Mutational analysis of an antibody Fv designed against a UPAR/Ly6 domain-containing protein

The target is a UPAR/Ly6 domain-containing protein from Vespertilionidae.

Target sequence (residues cited without a prefix): ALRCFKCDLLNATGVCEHGEGSCQAMGSQECFLRKVYEDDRFQYGYQGCRDLCISMFILKPNTLVTIECCHDVSFCNRL

Starting Fv (heavy chain H: and light chain L:, each numbered sequentially): VH: QVQLQQSGPELVRPGVSVKISCKGSGYTFTSKLMHWVKQSHAESLEWIGVIIPRTRMTNYNQKFKDKATMTVDISSSTAYLELARLTSEDSAIYYCARNGASHGSLDYWGQGTLVTVSS VL: DIVMTQTPKFLLVSAGDKVTITCKASQSINNYLTWYQQKPGQSPKLLIYYASNRHAGVPDRFTGSGYGTDFTFTISTVQAEDLAVYFCQQLYTNPFTFGGGTKVEIK

Backbone model:
């Protein structure tokens, strides 16, 4: 069974401020890590288990959002 | 001092692929995104795409999605652009260029790599 | 794709003249417009980002302004070393398109 880091809010130093734990990826879920960068600096992120996870990024003015999906090993969504 | 050093000129036949390198120094390679730009004429610049070195994720200009492949080797601080199945229309100078602060610019550019496709 | 229409295409000026170049975007790009200078035989160099911010080391004679669709780049007192092609680029949305360039020559 695939287990993933879970964090509802990772702060800029990589510390989980809310919802720290783990989740079990059910069915087709994968581990995910979402990172938000503003002004070239990591600001906050999220970890968990996600259906239909697609690795991608969005490059907007002043903002980069990355989504990384993985399923190769438990806790692969490490910051 | 930031530098982007590109590989030398390429003279190739139609149908062959070429791989251009761009070595970054003077900054943390994984802290900045890398763009690629084609210059066909003195007044014709086209954006090819951008790669995130840390994750290797890419966004391409749709025009180049079947022509160009961007990769990186973090251990050597080097970005690569591979151009497939070259035609005379691919003859150009190709630049790597680093993202500037807050994605508002391409702040440092490589010296360019001339690709000439001969018949 | 956002079309960047850059005018004029060519300017022949005397040293000391004011140079004005415009870029018009086919849709709003807010202030995400960048100006580059490319001297003969060189790669492009960043001059202005976010429409009006000079990059470090860029002389005060180079200025930019605009918001939305209409942008202006100015060289207040052109010098001989300013002979170059000038490009605008929008960095608002993929693909990050360039203007067609303005060649500035000095008499």
């Amino acid at each position: 069974a695939l287990r993933c880091f879970k964090c509802d809010l990772l702060n800029a130093t990589g510390v989980c401020e809310h919802g720290e734990g783990s989740c079990q990826a059910m069915g087709s879920q994968e581990c995910f890590l979402r990172k938000v960068y503003e002004d070239d600096r990591f600001q906050y992120g999220y970890q968990g288990c996600r259906d239909l996870c697609i690795s991608m990024f969005i490059l907007k003015p002043n903002t980069l959002v990355t989504i990384e999906c993985c399923h190769d090993v438990s806790f692969c969504n490490r910051l | 001092q930031v530098q982007l050093q590109q590989s030398g000129p390429e003279l190739v036949r139609p149908g062959v692929s070429v791989k251009i390198s761009c070595k970054g120094s003077g900054y943390t390679f994984t802290s900045k995104l890398m763009h690629w730009v084609k210059q066909s004429h003195a007044e014709s610049l086209e954006w090819i795409g951008v790669i995130i070195p840390r994750t290797r994720m890419t966004n391409y200009n749709q025009k180049f999605k079947d022509k160009a492949t961007m990769t990186v080797d973090i251990s050597s601080s080097t970005a690569y652009l591979e151009l497939a199945r070259l035609t005379s229309e691919d003859s150009a100078i190709y630049y790597c260029a680093r993202n500037g602060a807050s994605h508002g610019s391409l702040d440092y550019w490589g010296q360019g790599t001339l690709v000439t496709v001969s018949s | 794709d956002i079309v960047m229409t850059q005018t004029p295409k060519f300017l022949l000026v005397s040293a000391g003249d004011k140079v004005t170049i415009t870029c018009k975007a086919s849709q709003s790009i807010n202030n995400y417009l960048t100006w580059y200078q490319q001297k003969p035989g060189q790669s492009p160099k960043l001059l202005i980002y976010y429409a009006s911010n000079r990059h470090a080391g860029v002389p005060d004679r180079f200025t930019g302004s605009g918001y939305g669709t209409d942008f202006t780049f100015t060289i207040s007192t052109v010098q001989a070393e300013d002979l170059a092609v000038y490009f605008c680029q929008q960095l608002y949305t993929n693909p990050f398109t360039f203007g067609g360039g303005t060649k500035v020559e000095i008499k």

All structures are predicted, and changes in binding are computed from them rather than measured.

Trial 1 introduces H:L33->F in CDR-H1 and H:G100->R in CDR-H3, and is predicted to be damaging relative to the starting design, the initial baseline. H:L33 rests against target L59, while H:G100 only grazes target D40. The variant cannot be placed reliably on the target. Both mutations add bulk, so crowding is possible, but their effects cannot be separated.

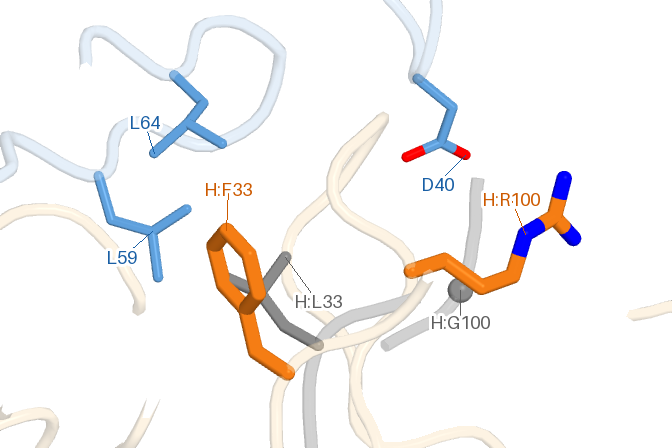
H:L33->F and H:G100->R near target D40, L59 and L64, with old side chains in gray, new ones in orange and target residues in blue. Each close-up shows one of several predicted models, with close polar atoms joined by dashes; some don't hold up in repeat predictions, and the text doesn't count them.

Trial 2 combines H:N59->Y in CDR-H2, H:G100->P and L:Y50->D in CDR-L2. The modelled interaction gets weaker. In the baseline, H:N59 lies against target F57 and L:Y50 hydrogen-bonds to target N62. The new contacts are uncertain, although a short aspartate might not reach N62, and proline could restrict the shape of CDR-H3.

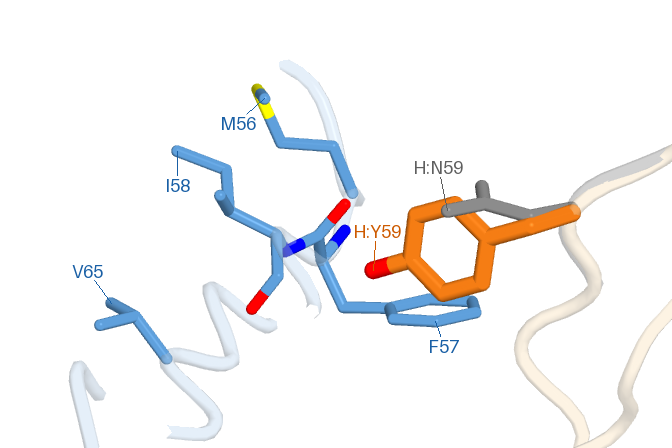
H:N59->Y, superimposed on the baseline pose, with target M56, F57, I58 and V65.

In trial 3, H:I52->S in CDR-H2 together with H:G100->N is predicted to be damaging. H:I52 makes hydrophobic contact with target F57 and L64, whereas H:G100 is marginal to the interface. No dependable pose emerges. A small, polar serine would probably cover this patch poorly, though the asparagine may also contribute.

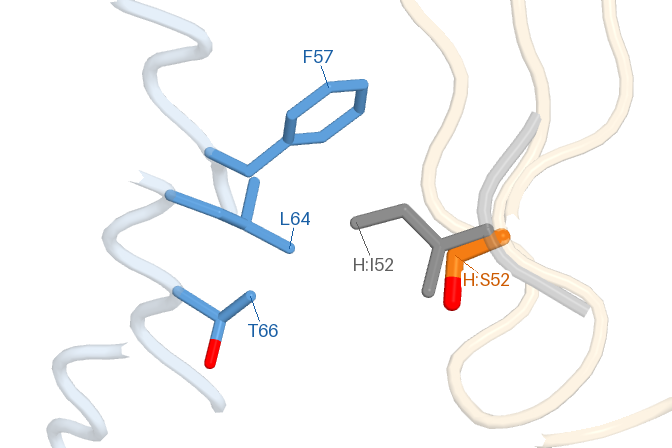
H:I52->S, overlaid on the baseline pose, with target F57, L64 and T66.

Trial 4 makes H:R54->N and H:T58->I in CDR-H2 and L:F96->L in CDR-L3, and the modelled interaction weakens. H:R54 and H:T58 only brush target K35 and F57, respectively, while L:F96 sits against target L59. Losing the aromatic ring beside L59 is a plausible cost, but the variant's placement is too uncertain to confirm this.

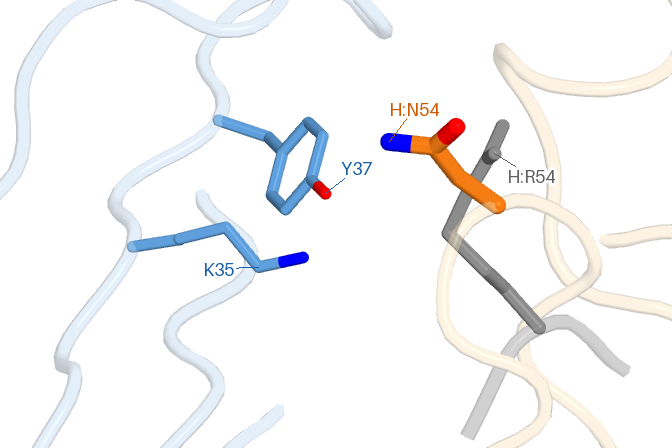
H:R54->N beside target K35 and Y37.

Trial 5 tests L:Y50->R alone, which is predicted to be tolerated without gain and is not kept. The hydrogen bond to target N62 gives way to a glancing contact. Elsewhere, H:M57 loses its contact with target E68, and H:S102 with target D39. These interactions appear to be dispensable here.

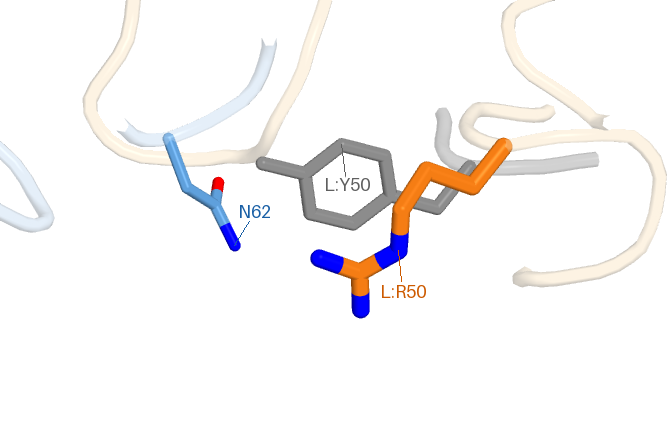
L:Y50->R beside target N62.

With L:Y32->M in CDR-L1, trial 6 gives a weaker modelled interaction. The tyrosine lies against target P61, and the methionine variant has no well-defined pose. Aromatic rings pair well with proline rings, so a flexible methionine may offer P61 a poorer surface.

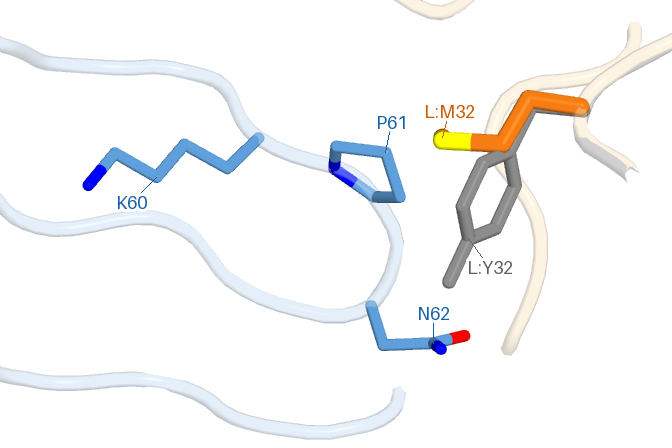
L:Y32->M, superimposed on the baseline pose, with target K60, P61 and N62.

Trial 7 joins H:T58->A to the CDR-H3 mutations H:N99->R and H:A101->P. The set is predicted to be advantageous and becomes the baseline. H:N99 has no stable target contact, but the arginine forms a salt bridge with target D40, lies along L59 and hydrogen-bonds to the backbone of K60 and P61. Its long stem and charged tip suit a site where a hydrophobic residue, an acid and backbone carbonyls meet. H:A58 still only skims target F57, and H:P101 lightly touches D39 as well as D40. The contacts of H:M57 with E68 and H:S102 with D39 disappear. The arginine offers the most obvious explanation, but its contribution is not isolated.

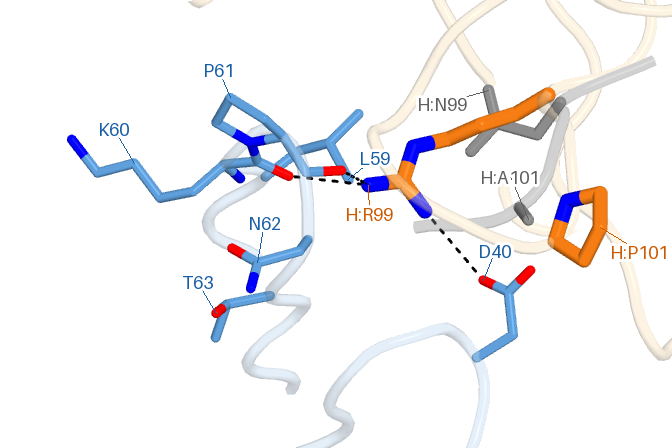
H:N99->R and H:A101->P with target D40 and the stretch from L59 to T63.

Trial 8 makes the single mutation H:R99->F, and the modelled interaction gets much weaker. The variant cannot be positioned with confidence. Phenylalanine is large and hydrophobic, but can supply neither the salt bridge to target D40 nor the hydrogen bonds to the K60 and P61 backbone. This suggests that the site rewards arginine's polar tip and that bulk is no substitute.

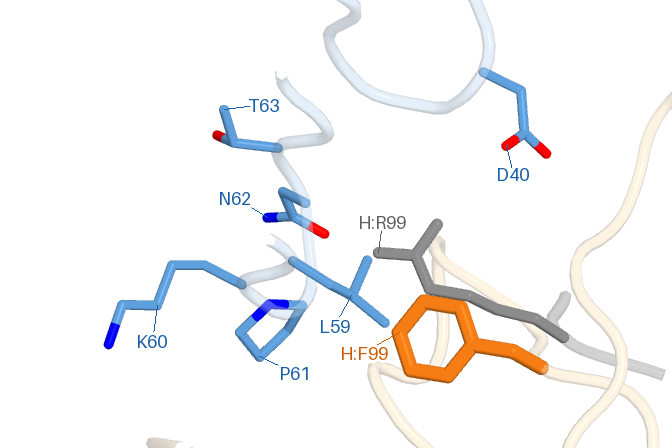
H:R99->F with target D40 and residues L59 to T63.

In trial 9, H:L33->F is combined with H:V50->L and H:R54->L in CDR-H2, and the set is predicted to be severely damaging. In the baseline, H:L33 contacts target L59, H:V50 contacts F57 and L59, and H:R54 sits near the like charge of target K35. No reliable pose is found. Any relief from removing that repulsion may be outweighed by overfilling the space around L59.

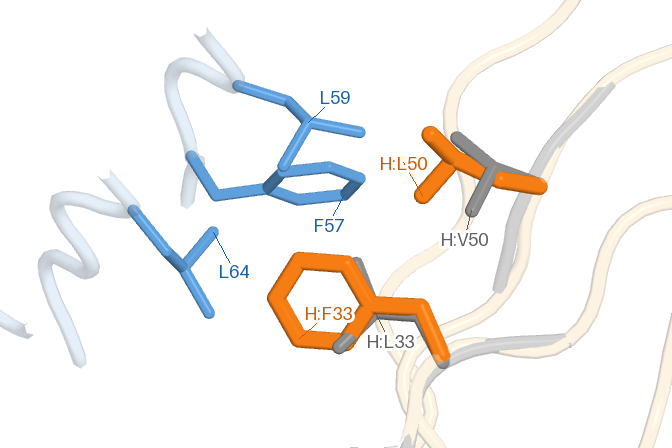
H:L33->F and H:V50->L, overlaid on the baseline pose, with target F57, L59 and L64.

Trial 10 introduces H:K32->R in CDR-H1. The modelled interaction gets stronger, and the mutation is carried forward. The lysine, which pairs with target D40 in the starting design, hardly reaches it in the current baseline. Arginine restores the salt bridge, probably through its longer reach and broader charged group. H:R54 also no longer lies close to target K35.

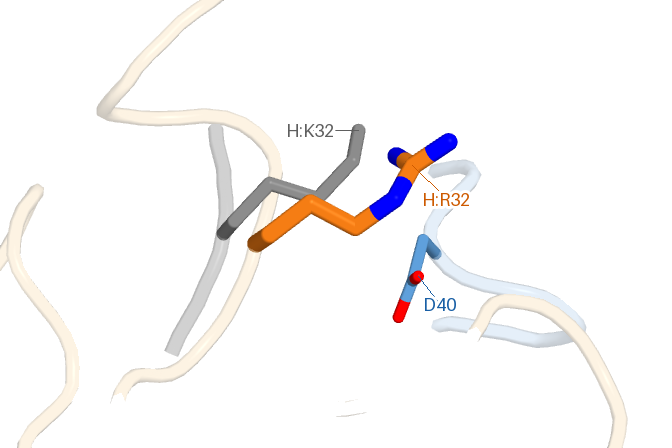
H:K32->R beside target D40.

H:S31->D, in CDR-H1, leaves the modelled interaction about unchanged in trial 11 and is not adopted. Serine and aspartate both make only marginal contact with target D40, apparently too little for the added negative charge to matter.

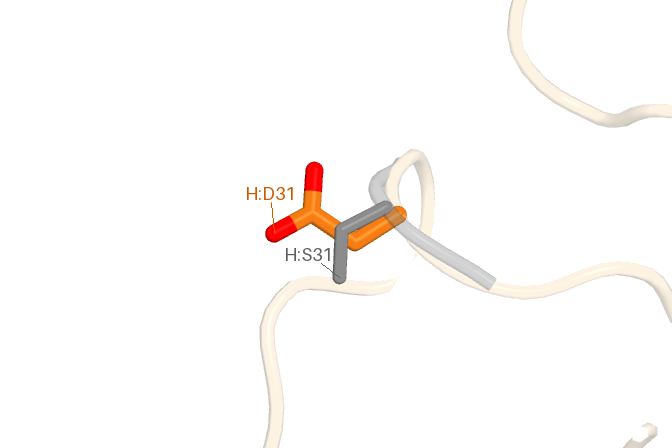
H:S31->D, with no target residue near enough to be drawn.

Trial 12 tests L:Y32->W, which is predicted to be advantageous and enters the baseline. Tyrosine contacts target P61, while tryptophan covers both P61 and K60. Taken with the methionine result, this points to a preference for a broad aromatic face at this position.

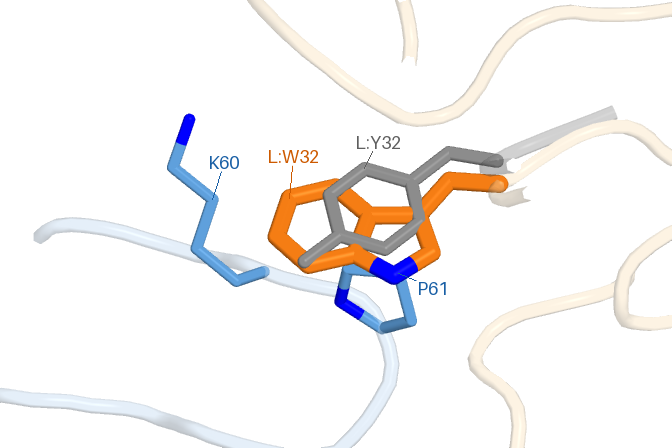
L:Y32->W with target K60 and P61.

Trial 13 pairs H:G100->V with L:Y92->N in CDR-L3. The modelled interaction strengthens, and both are kept. H:V100, like the glycine, just grazes target P61. L:N92 retains a hydrogen bond to target K60 through its own backbone, which needs no particular side chain, and L:W32 loses its contact with K60. The contacts do not explain the gain.

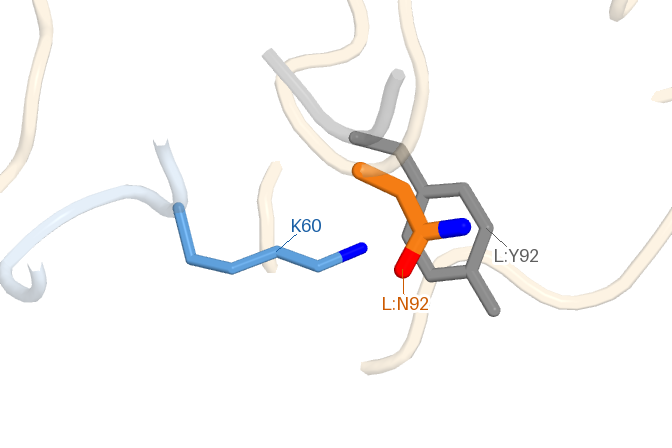
L:Y92->N beside target K60.

Trial 14 combines H:M57->W in CDR-H2 with H:S102->H and H:H103->D in CDR-H3, and is predicted to be damaging. The tryptophan keeps methionine's contacts with target S55, M56 and F57 and extends to T66, I67 and E68. H:H102 lies against and hydrogen-bonds to target D39, which the serine only brushes, while H:D103 remains marginal to target P61. The added contacts do not account for the loss. An aspartate near the acidic D39 and D40 loop, or strain from the larger rings, might offset them.

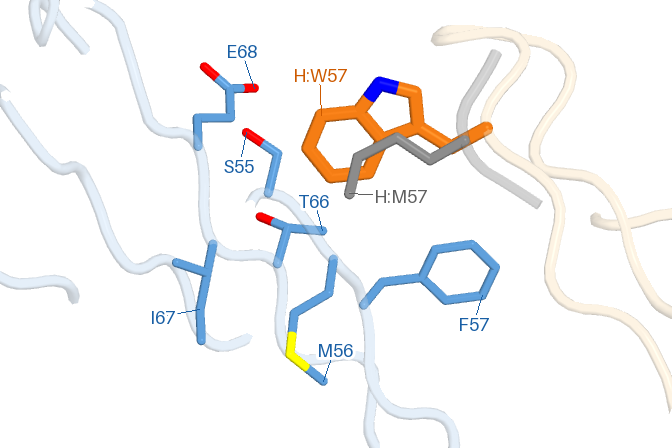
H:M57->W with target S55 to F57 and T66 to E68.

In trial 15, H:I52->H, H:V100->I and H:S102->V make the modelled interaction much weaker. H:H52 still meets target F57 and L64, H:I100 still skims P61, and H:V102 settles against D39. H:L33 gains contact with target F57 and H:T55 with E68, but the salt bridge from H:R99 to D40 is lost. That loss and a more polar residue on the hydrophobic patch are likely costs, though no single mutation can be blamed.

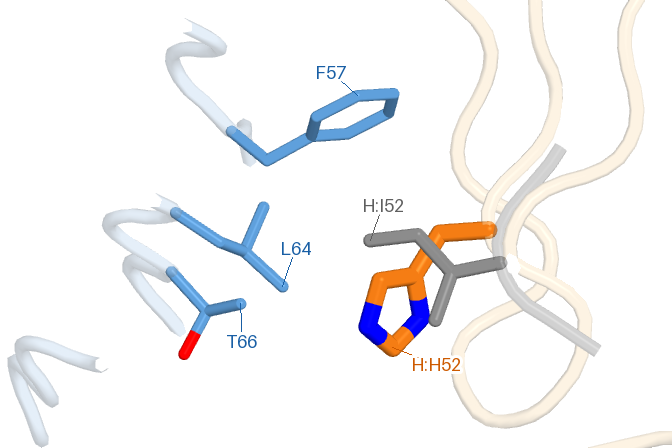
H:I52->H with target F57, L64 and T66.

Trial 16 makes H:L33->I, which is predicted to be tolerated and leaves the baseline as it is. Leucine's firm contact with target L59 becomes light contact with L59 and L64. The position seems to accept another aliphatic side chain of the same size.

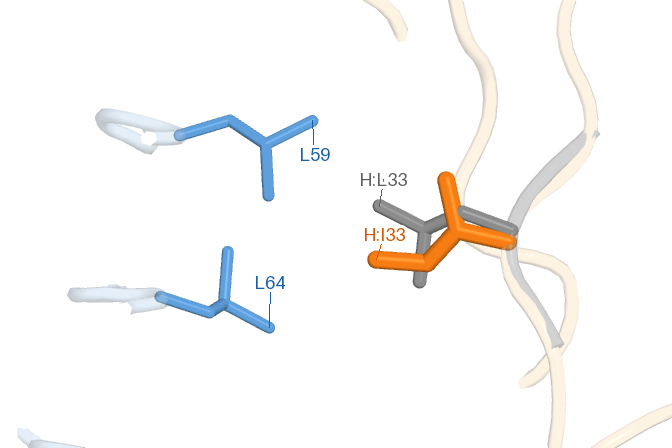
H:L33->I with target L59 and L64.

Trial 17 brings together H:A58->P, H:G104->F in CDR-H3 and L:Y50->D, and is predicted to be severely damaging. H:A58 scarcely meets target F57, but H:G104 forms a main-chain hydrogen bond with the backbone of target P61, and L:Y50 now rests on the same proline. The variant has no trustworthy pose. Phenylalanine could block the close approach that glycine allows, aspartate removes an aromatic surface, and proline may distort CDR-H2.

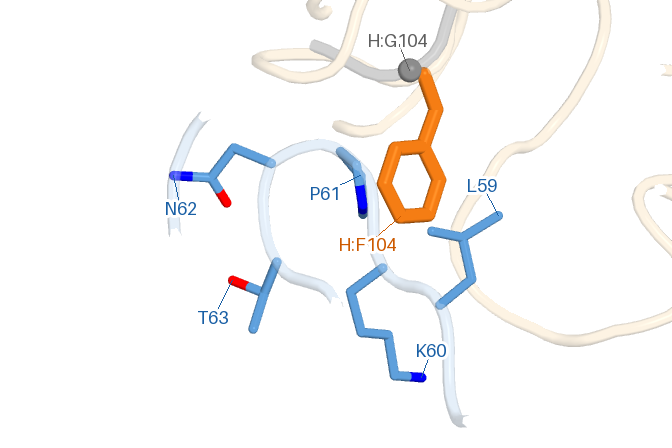
H:G104->F, superimposed on the baseline pose, with target L59 to T63.

The best design is the baseline set in trial 13, carrying H:K32->R, H:T58->A, H:N99->R, H:G100->V, H:A101->P, L:Y32->W and L:Y92->N. Its interface is confidently predicted, and its modelled interaction is much stronger than that of the starting Fv.

Final Fv: VH: QVQLQQSGPELVRPGVSVKISCKGSGYTFTSRLMHWVKQSHAESLEWIGVIIPRTRMANYNQKFKDKATMTVDISSSTAYLELARLTSEDSAIYYCARRVPSHGSLDYWGQGTLVTVSS VL: DIVMTQTPKFLLVSAGDKVTITCKASQSINNWLTWYQQKPGQSPKLLIYYASNRHAGVPDRFTGSGYGTDFTFTISTVQAEDLAVYFCQQLNTNPFTFGGGTKVEIK

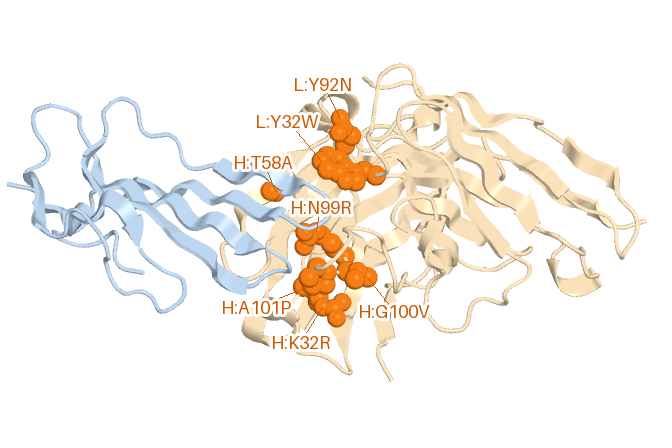
The final complex, with the target in pale blue, the binder in pale orange and side chains that differ from the start as orange spheres.

The predictions favor a binder that engages three neighboring features of this target. At the acidic D39 and D40 loop, they favor H:R99, which pairs with D40 while also reaching L59 and the P61 backbone, with H:P101 lying against both acids. Arginine is also preferred to lysine at H:32, although its salt bridge is not among the final design's main contacts. The hydrophobic F57, L59 and L64 patch is covered by the moderately sized nonpolar residues H:L33, H:V50, H:I52 and H:M57, and H:N59 hydrogen-bonds to the F57 backbone. Around K60 and P61, the favored arrangement has a large aromatic at L:32, supported by L:Y50 and by backbone hydrogen bonds from H:G104 and L:N92.

The clearest predicted liabilities are replacing H:R99 with phenylalanine and exchanging the L:32 ring for methionine. With less certainty, because the mutations come in combination, the predictions also disfavor extra bulk at H:33, H:50 and H:104, polar residues at H:52 and aspartate at L:50. They favor preserving the pairing of H:R99 with D40 and a close fit around L59 and P61 over simply enlarging the interface.